Biochemist: The target is a bacterial carbonic anhydrase: MNKHNCQNIVFHCIDFRLINETNDFIKNNYGECDIVSVAGSSKEIADGNNYLLKQIEISHNLHHSVKVILIHHSDCGAYKASYQFNNSKEEKDKQVEDMLKTELIIKEKFPDMTVEKVWAELEEDNVIFSKI

The starting design is a 66-residue minibinder: DRLLELLHEAVDLAVKNPEGKKVFDLAAKAIRGGGSKEEVEEALSKAKNPEFKEHLEELIEAIEAQ

Structure prediction before any mutation:
Amino acid sequence: MNKHNCQNIVFHCIDFRLINETNDFIKNNYGECDIVSVAGSSKEIADGNNYLLKQIEISHNLHHSVKVILIHHSDCGAYKASYQFNNSKEEKDKQVEDMLKTELIIKEKFPDMTVEKVWAELEEDNVIFSKI
Amino acid sequence: DRLLELLHEAVDLAVKNPEGKKVFDLAAKAIRGGGSKEEVEEALSKAKNPEFKEHLEELIEAIEAQ
């Protein structure tokens, strides 16, 4: 018998450079998850996009997820297309701000859910994941 | 970074009530480098809730430490 349950829904960027490492990180740390791959990850939720917020609602109501995982990464094309940054710190600061705005939005709409925030730093030959 | 930590803590205040959302908005401005110490000081002078006052005082300190 199959149960249609998963604990987690994950948002991450479409960026192909990190997809294998991101999938490994998700599997190793959270197991089976609903996955939303979208340019800029939670950027559009922070900007007020209701369609992406509805994905959380579907996951919560149909798969009984209780945790949202936001994964953002350095050198993000969606952020660089939307903003001009003087350096990588300014980009990271903007992305962290958006993850926190998104966390607030999620907690207001889904008080029963928790939110984790993850930063994926793209290095020359490696991706380093750290919790925000 | 103390500013990021304070913004994270302000999420919980904002969930509790609308006055906490102002604390969040001020912290977010401070992170972007457009923060106004004067705006935070004005909010502090009007705050009645001790929890909000404490967060605003810490925000002022974090802005000054930049």

How does it sit?

Structural biologist: Every structure and binding effect here is computed, not measured. The binder lays its first two helices against a target helix. Binder L4, L7, H8, V11, A14 and F24 cover a hydrophobic strip formed by target V96, L100 and L104. Around it, binder D12 and R32 form salt bridges with target K107 and E97, respectively.

Biochemist: What does V11W+V15S+I31G do to the binder?

Structural biologist: It is predicted to bind worse than the start. Originally, V11 touches target E103 and L104, V15 meets target K107, and I31 meets target D93. The new design has no reliable placement. Tryptophan may crowd the interface, while serine and glycine give up packing and may loosen the helices.

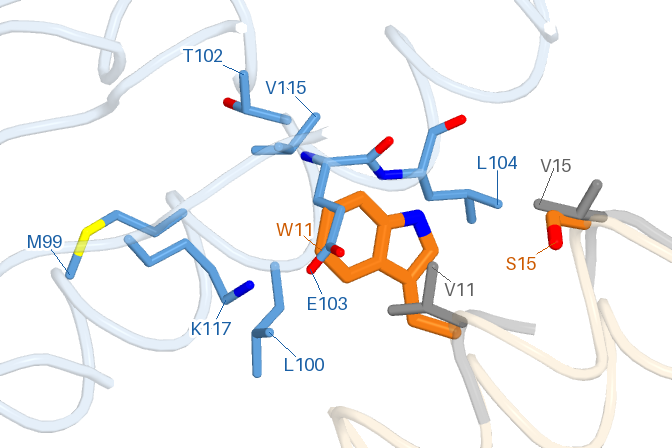
V11W and V15S are laid onto the earlier pose near target L100, E103 and L104, with old side chains gray, new ones orange and target residues blue. These views use one predicted model apiece and draw its polar contacts as dashes; only those that persist from model to model count as bonds in the text.

Biochemist: How about L7V+V11E?

Structural biologist: Predicted binding is weaker than the start's, with no dependable pose. Valine may fall short of target L100, which L7 reaches, and glutamate would bring a negative charge beside target E103 and the nonpolar L104. Either could be responsible.

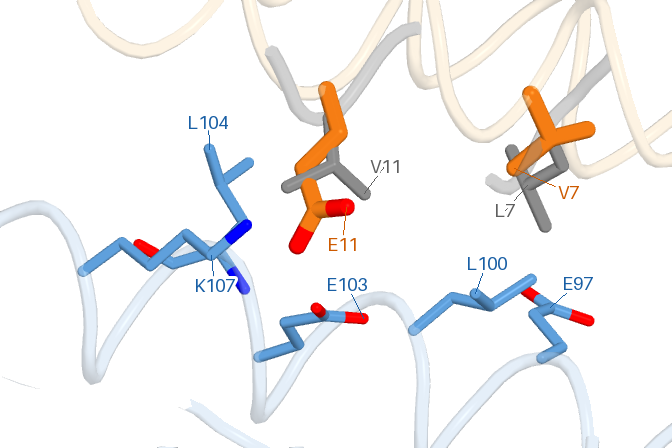
L7V+V11E is shown with target L100, E103 and L104.

Biochemist: And L7F alone?

Structural biologist: It is predicted to bind about as well, so the start remains the running best. The ring keeps the contact with target L100 and adds target E97. Binder K21 gains a salt bridge to target E108, but binder L4 leaves target V96, so the gains and loss may cancel.

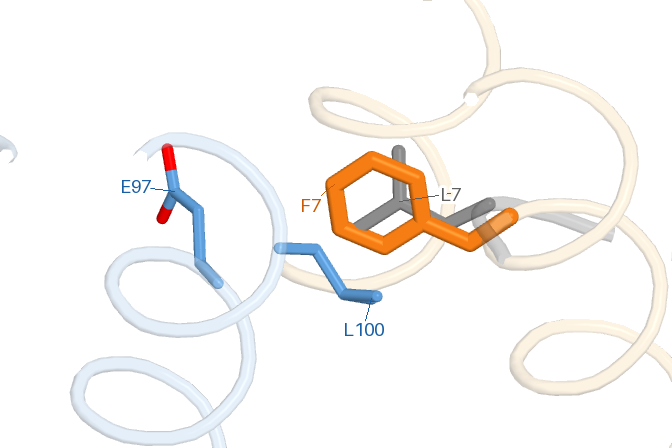
L7F is shown beside target E97 and L100.

Biochemist: What happens with L7M+F24H?

Structural biologist: This design is predicted to bind more weakly than the start. F24, on helix 2, normally covers target L100, K101 and L104. A smaller, more polar histidine probably suits that patch less, though the flexible methionine near target L100 could contribute. The new contacts are uncertain.

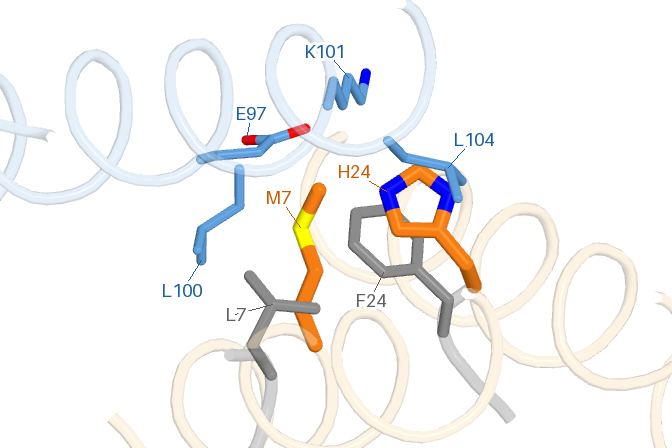
L7M+F24H appears with target L100, K101 and L104.

Biochemist: What about H8E+D12K?

Structural biologist: Compared with the start, it is predicted to bind worse. On helix 1, H8 rests on target L100 and hydrogen-bonds to target K117, while D12 pairs with target K107. No clear pose emerges afterward, but lysine at 12 would plausibly turn attraction into repulsion.

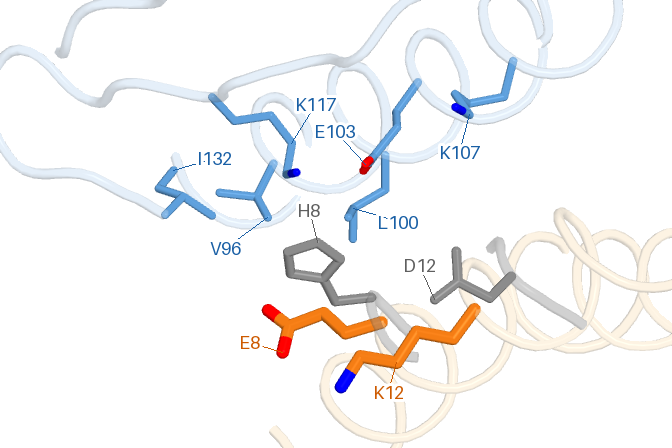
H8E+D12K is drawn with target L100, K107 and K117.

Biochemist: And L7K+I31L?

Structural biologist: Weaker binding than the start is predicted, and the placement is unresolved. Lysine would put a charge where leucine meets the hydrophobic target L100. Swapping isoleucine for leucine near target D93 looks milder, but the effects cannot be separated.

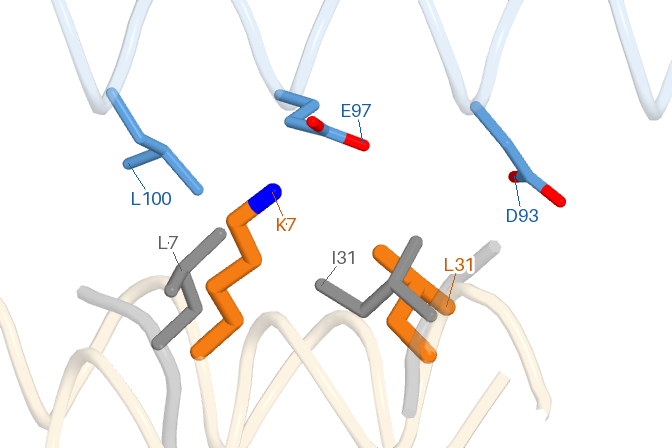
L7K+I31L is shown near target D93, E97 and L100.

Biochemist: What does A14Q do?

Structural biologist: It is predicted to bind worse than the start. The small A14, on helix 1, sits against target L104. There may be no room for a longer, polar glutamine, though no trustworthy pose confirms that.

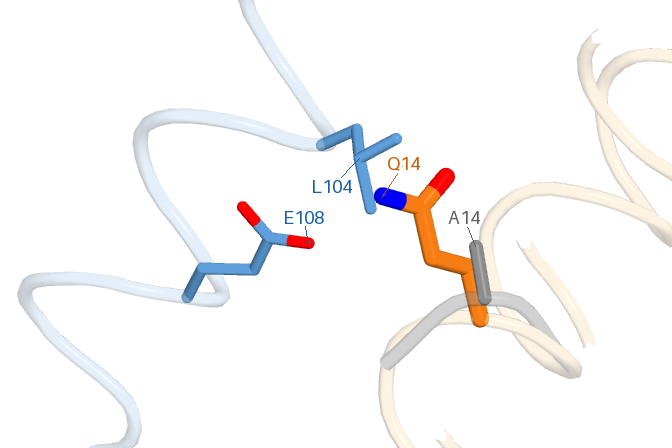
A14Q is laid onto the earlier pose beside target L104 and E108.

Biochemist: How does V11A+V15L fare?

Structural biologist: It is predicted to bind better and becomes the running best. Position 11 trades target E103 and L104 for target L100. Position 15, previously touching only target K107, now reaches target E103 and L104 too. That longer hydrophobic reach may outweigh the losses: D12's salt bridge, L4's packing against target V96 and R32's against target E97. Neither change can take the credit alone.

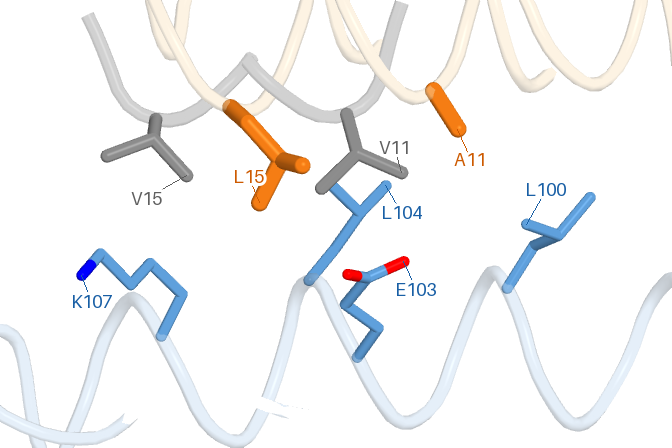
V11A+V15L appears with target L100, E103, L104 and K107.

Biochemist: What does L7F do on this background?

Structural biologist: Here it is predicted to bind far worse than the running best. L7 already touches target E97 and L100, and with phenylalanine the binder cannot be placed reliably. The contacts don't explain why a previously neutral change now costs so much.

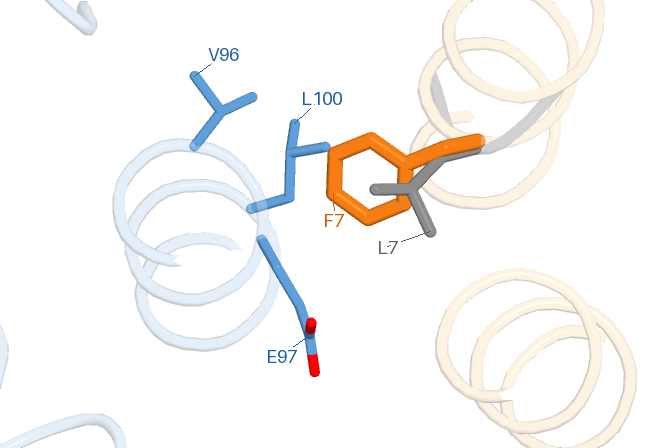
L7F is overlaid on the earlier pose near target V96, E97 and L100.

Biochemist: And L7F+E9Q+I31F?

Structural biologist: That combination is predicted to bind more tightly, and all three changes join the running best. The pose shifts. F7 keeps leucine's contacts with target E97 and L100, while F31 lies against target D93 and V96, where isoleucine only grazed D93. Position 9 makes no lasting contact before or after. Binder K21 gains a salt bridge with target E108, and binder R32 gains packing against target D93 and K94. Binder A11 leaves target L100, and binder D1 loses both a salt bridge to target K89 and an unfavorable approach to target D93.

Since L7F alone does so poorly, E9Q and I31F together make the difference. I would infer that F31 matters more, because its ring reaches the hydrophobic strip.

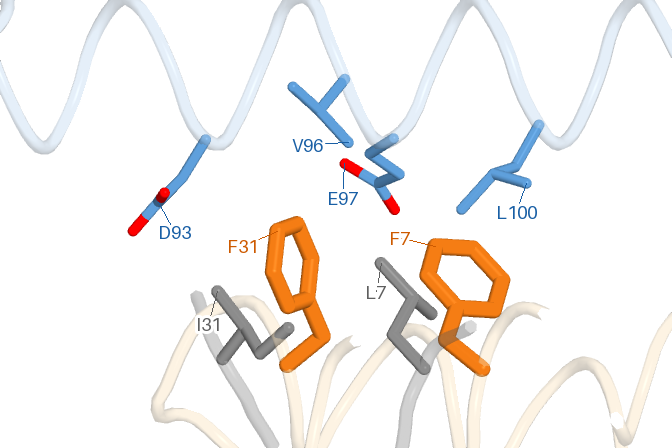
L7F and I31F are shown with target D93, V96, E97 and L100.

Biochemist: What about F7M+H8Q+H55F?

Structural biologist: It is predicted to bind far more weakly than the running best, with no convincing pose. F7 and H8 both lean on target L100, so replacing their rings with flexible chains may undo that packing. H55, on helix 4, has no stable target contact, so any effect there is probably indirect.

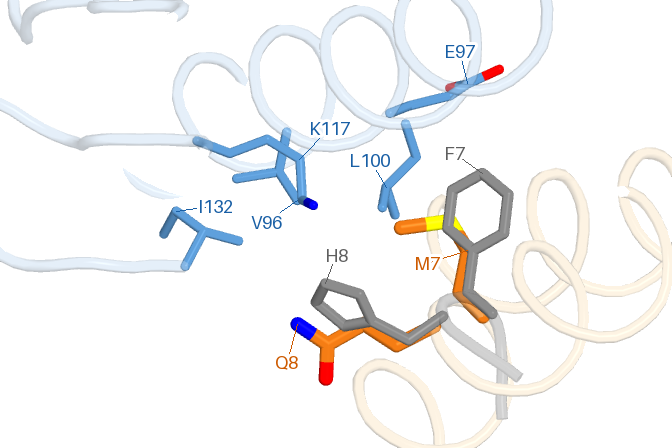
F7M and H8Q are drawn near target E97, L100, K117 and I132.

Biochemist: And R32K?

Structural biologist: Much weaker binding is predicted. Arginine, on helix 2, lies along target D93, K94 and E97 and forms a salt bridge with E97. Lysine retains the E97 interactions but loses the others. Arginine's broad, flat end seems to provide packing that charge alone cannot, even with the positive target K94 nearby.

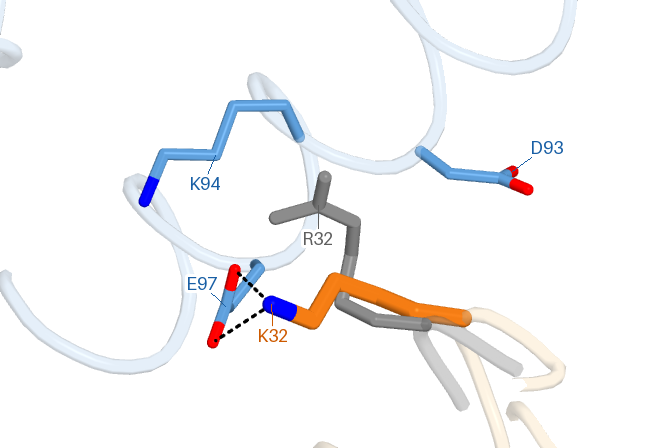
R32K is shown with target D93, K94 and E97.

Biochemist: What comes of F24N?

Structural biologist: The design is predicted to bind far worse. In the running best, F24 covers target K101 and L104. The small, polar asparagine probably cannot replace a ring against leucine and the hydrocarbon stem of lysine, and its own contacts are uncertain.

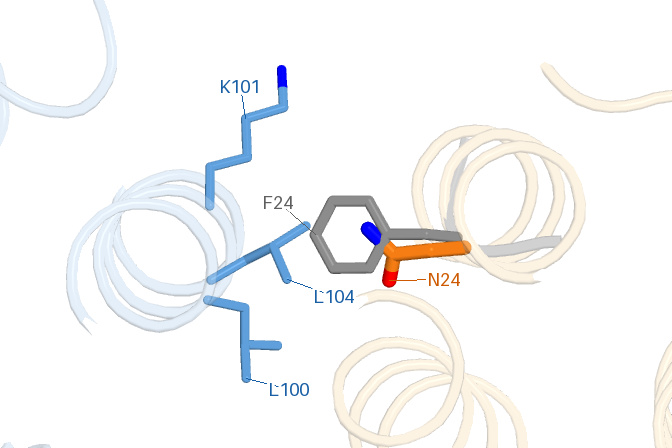
F24N is laid onto the earlier pose beside target L100, K101 and L104.

Biochemist: How about L15P+K21Y+F31Y?

Structural biologist: Predicted binding is far worse, and no pose is credible. Proline could disrupt helix 1 where L15 meets target L104, K107 and E108. Tyrosine at 21 cannot keep the salt bridge to target E108, and at 31 it adds a hydroxyl near target D93 and V96. Any of these may contribute.

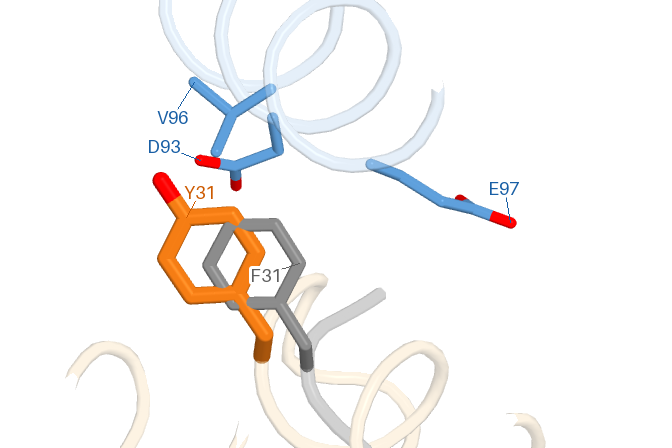
F31Y appears beside target D93, V96 and E97.

Biochemist: And L15F?

Structural biologist: It is predicted to bind much more weakly than the running best. Leucine touches target L104, K107 and E108, whereas phenylalanine keeps only K107. The rigid ring apparently fits this spot less well than a branched chain.

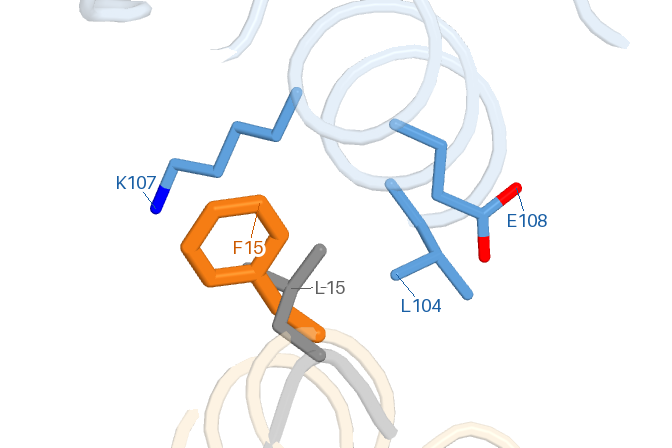
L15F is drawn with target L104, K107 and E108.

Biochemist: What does A11V do?

Structural biologist: It is predicted to bind far more tightly and becomes the running best. Alanine only brushes target L104, while valine settles against target E103 and L104, probably filling a gap. This restores the starting residue, suggesting that the earlier gain owed more to V15L, although the background has since changed.

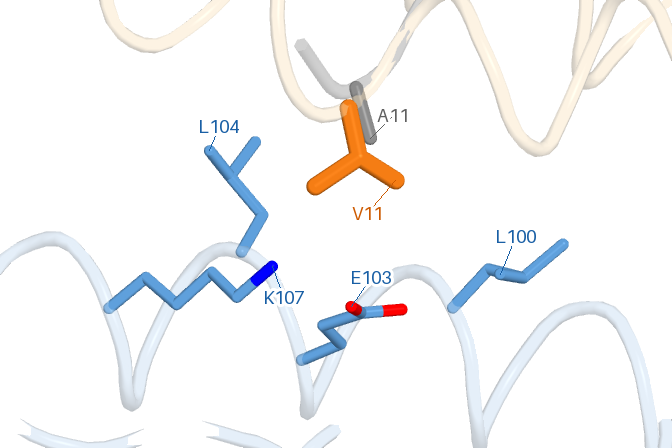
A11V is shown with target L100, E103, L104 and K107.

Biochemist: Which design is best overall?

Structural biologist: That one, which differs from the start by L7F+E9Q+V15L+I31F. It is predicted to bind far better than the start, with a confidently modelled interface. Its sequence is: DRLLELFHQAVDLALKNPEGKKVFDLAAKAFRGGGSKEEVEEALSKAKNPEFKEHLEELIEAIEAQ

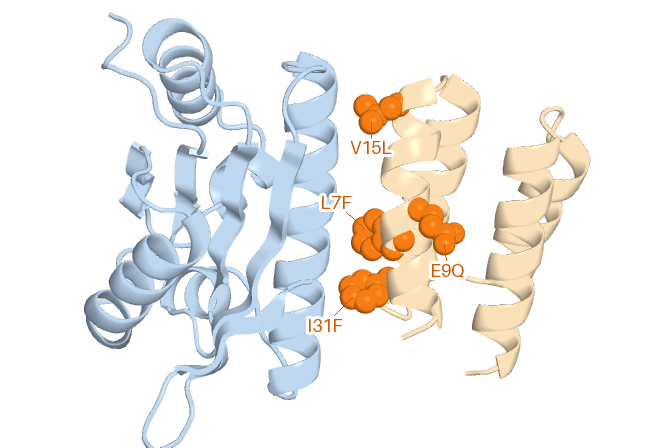
The whole complex shows the target in pale blue and the binder in pale orange, with side chains that differ from the start as orange spheres.

Biochemist: So what does this target want from a binder?

Structural biologist: The predictions favor closely fitted hydrophobic cover over target V96, L100 and L104. Around target L104, that means binder valine at 11, a small alanine at 14, leucine at 15 and phenylalanine at 24. Binder F7 and H8 cover target L100, though F7 depends on context and features in a gain only alongside Q9 and F31. At the other end, binder F31 covers target D93 and V96, while binder R32 supplies both packing and a salt bridge to target E97.

Single changes argue against glutamine at 14, phenylalanine at 15, asparagine at 24, lysine at 32 and, in the final background, alanine at 11. Combined changes warn, less specifically, against charges at 7 or 11, charge reversal at 12, and glycine or proline in the contacting helices.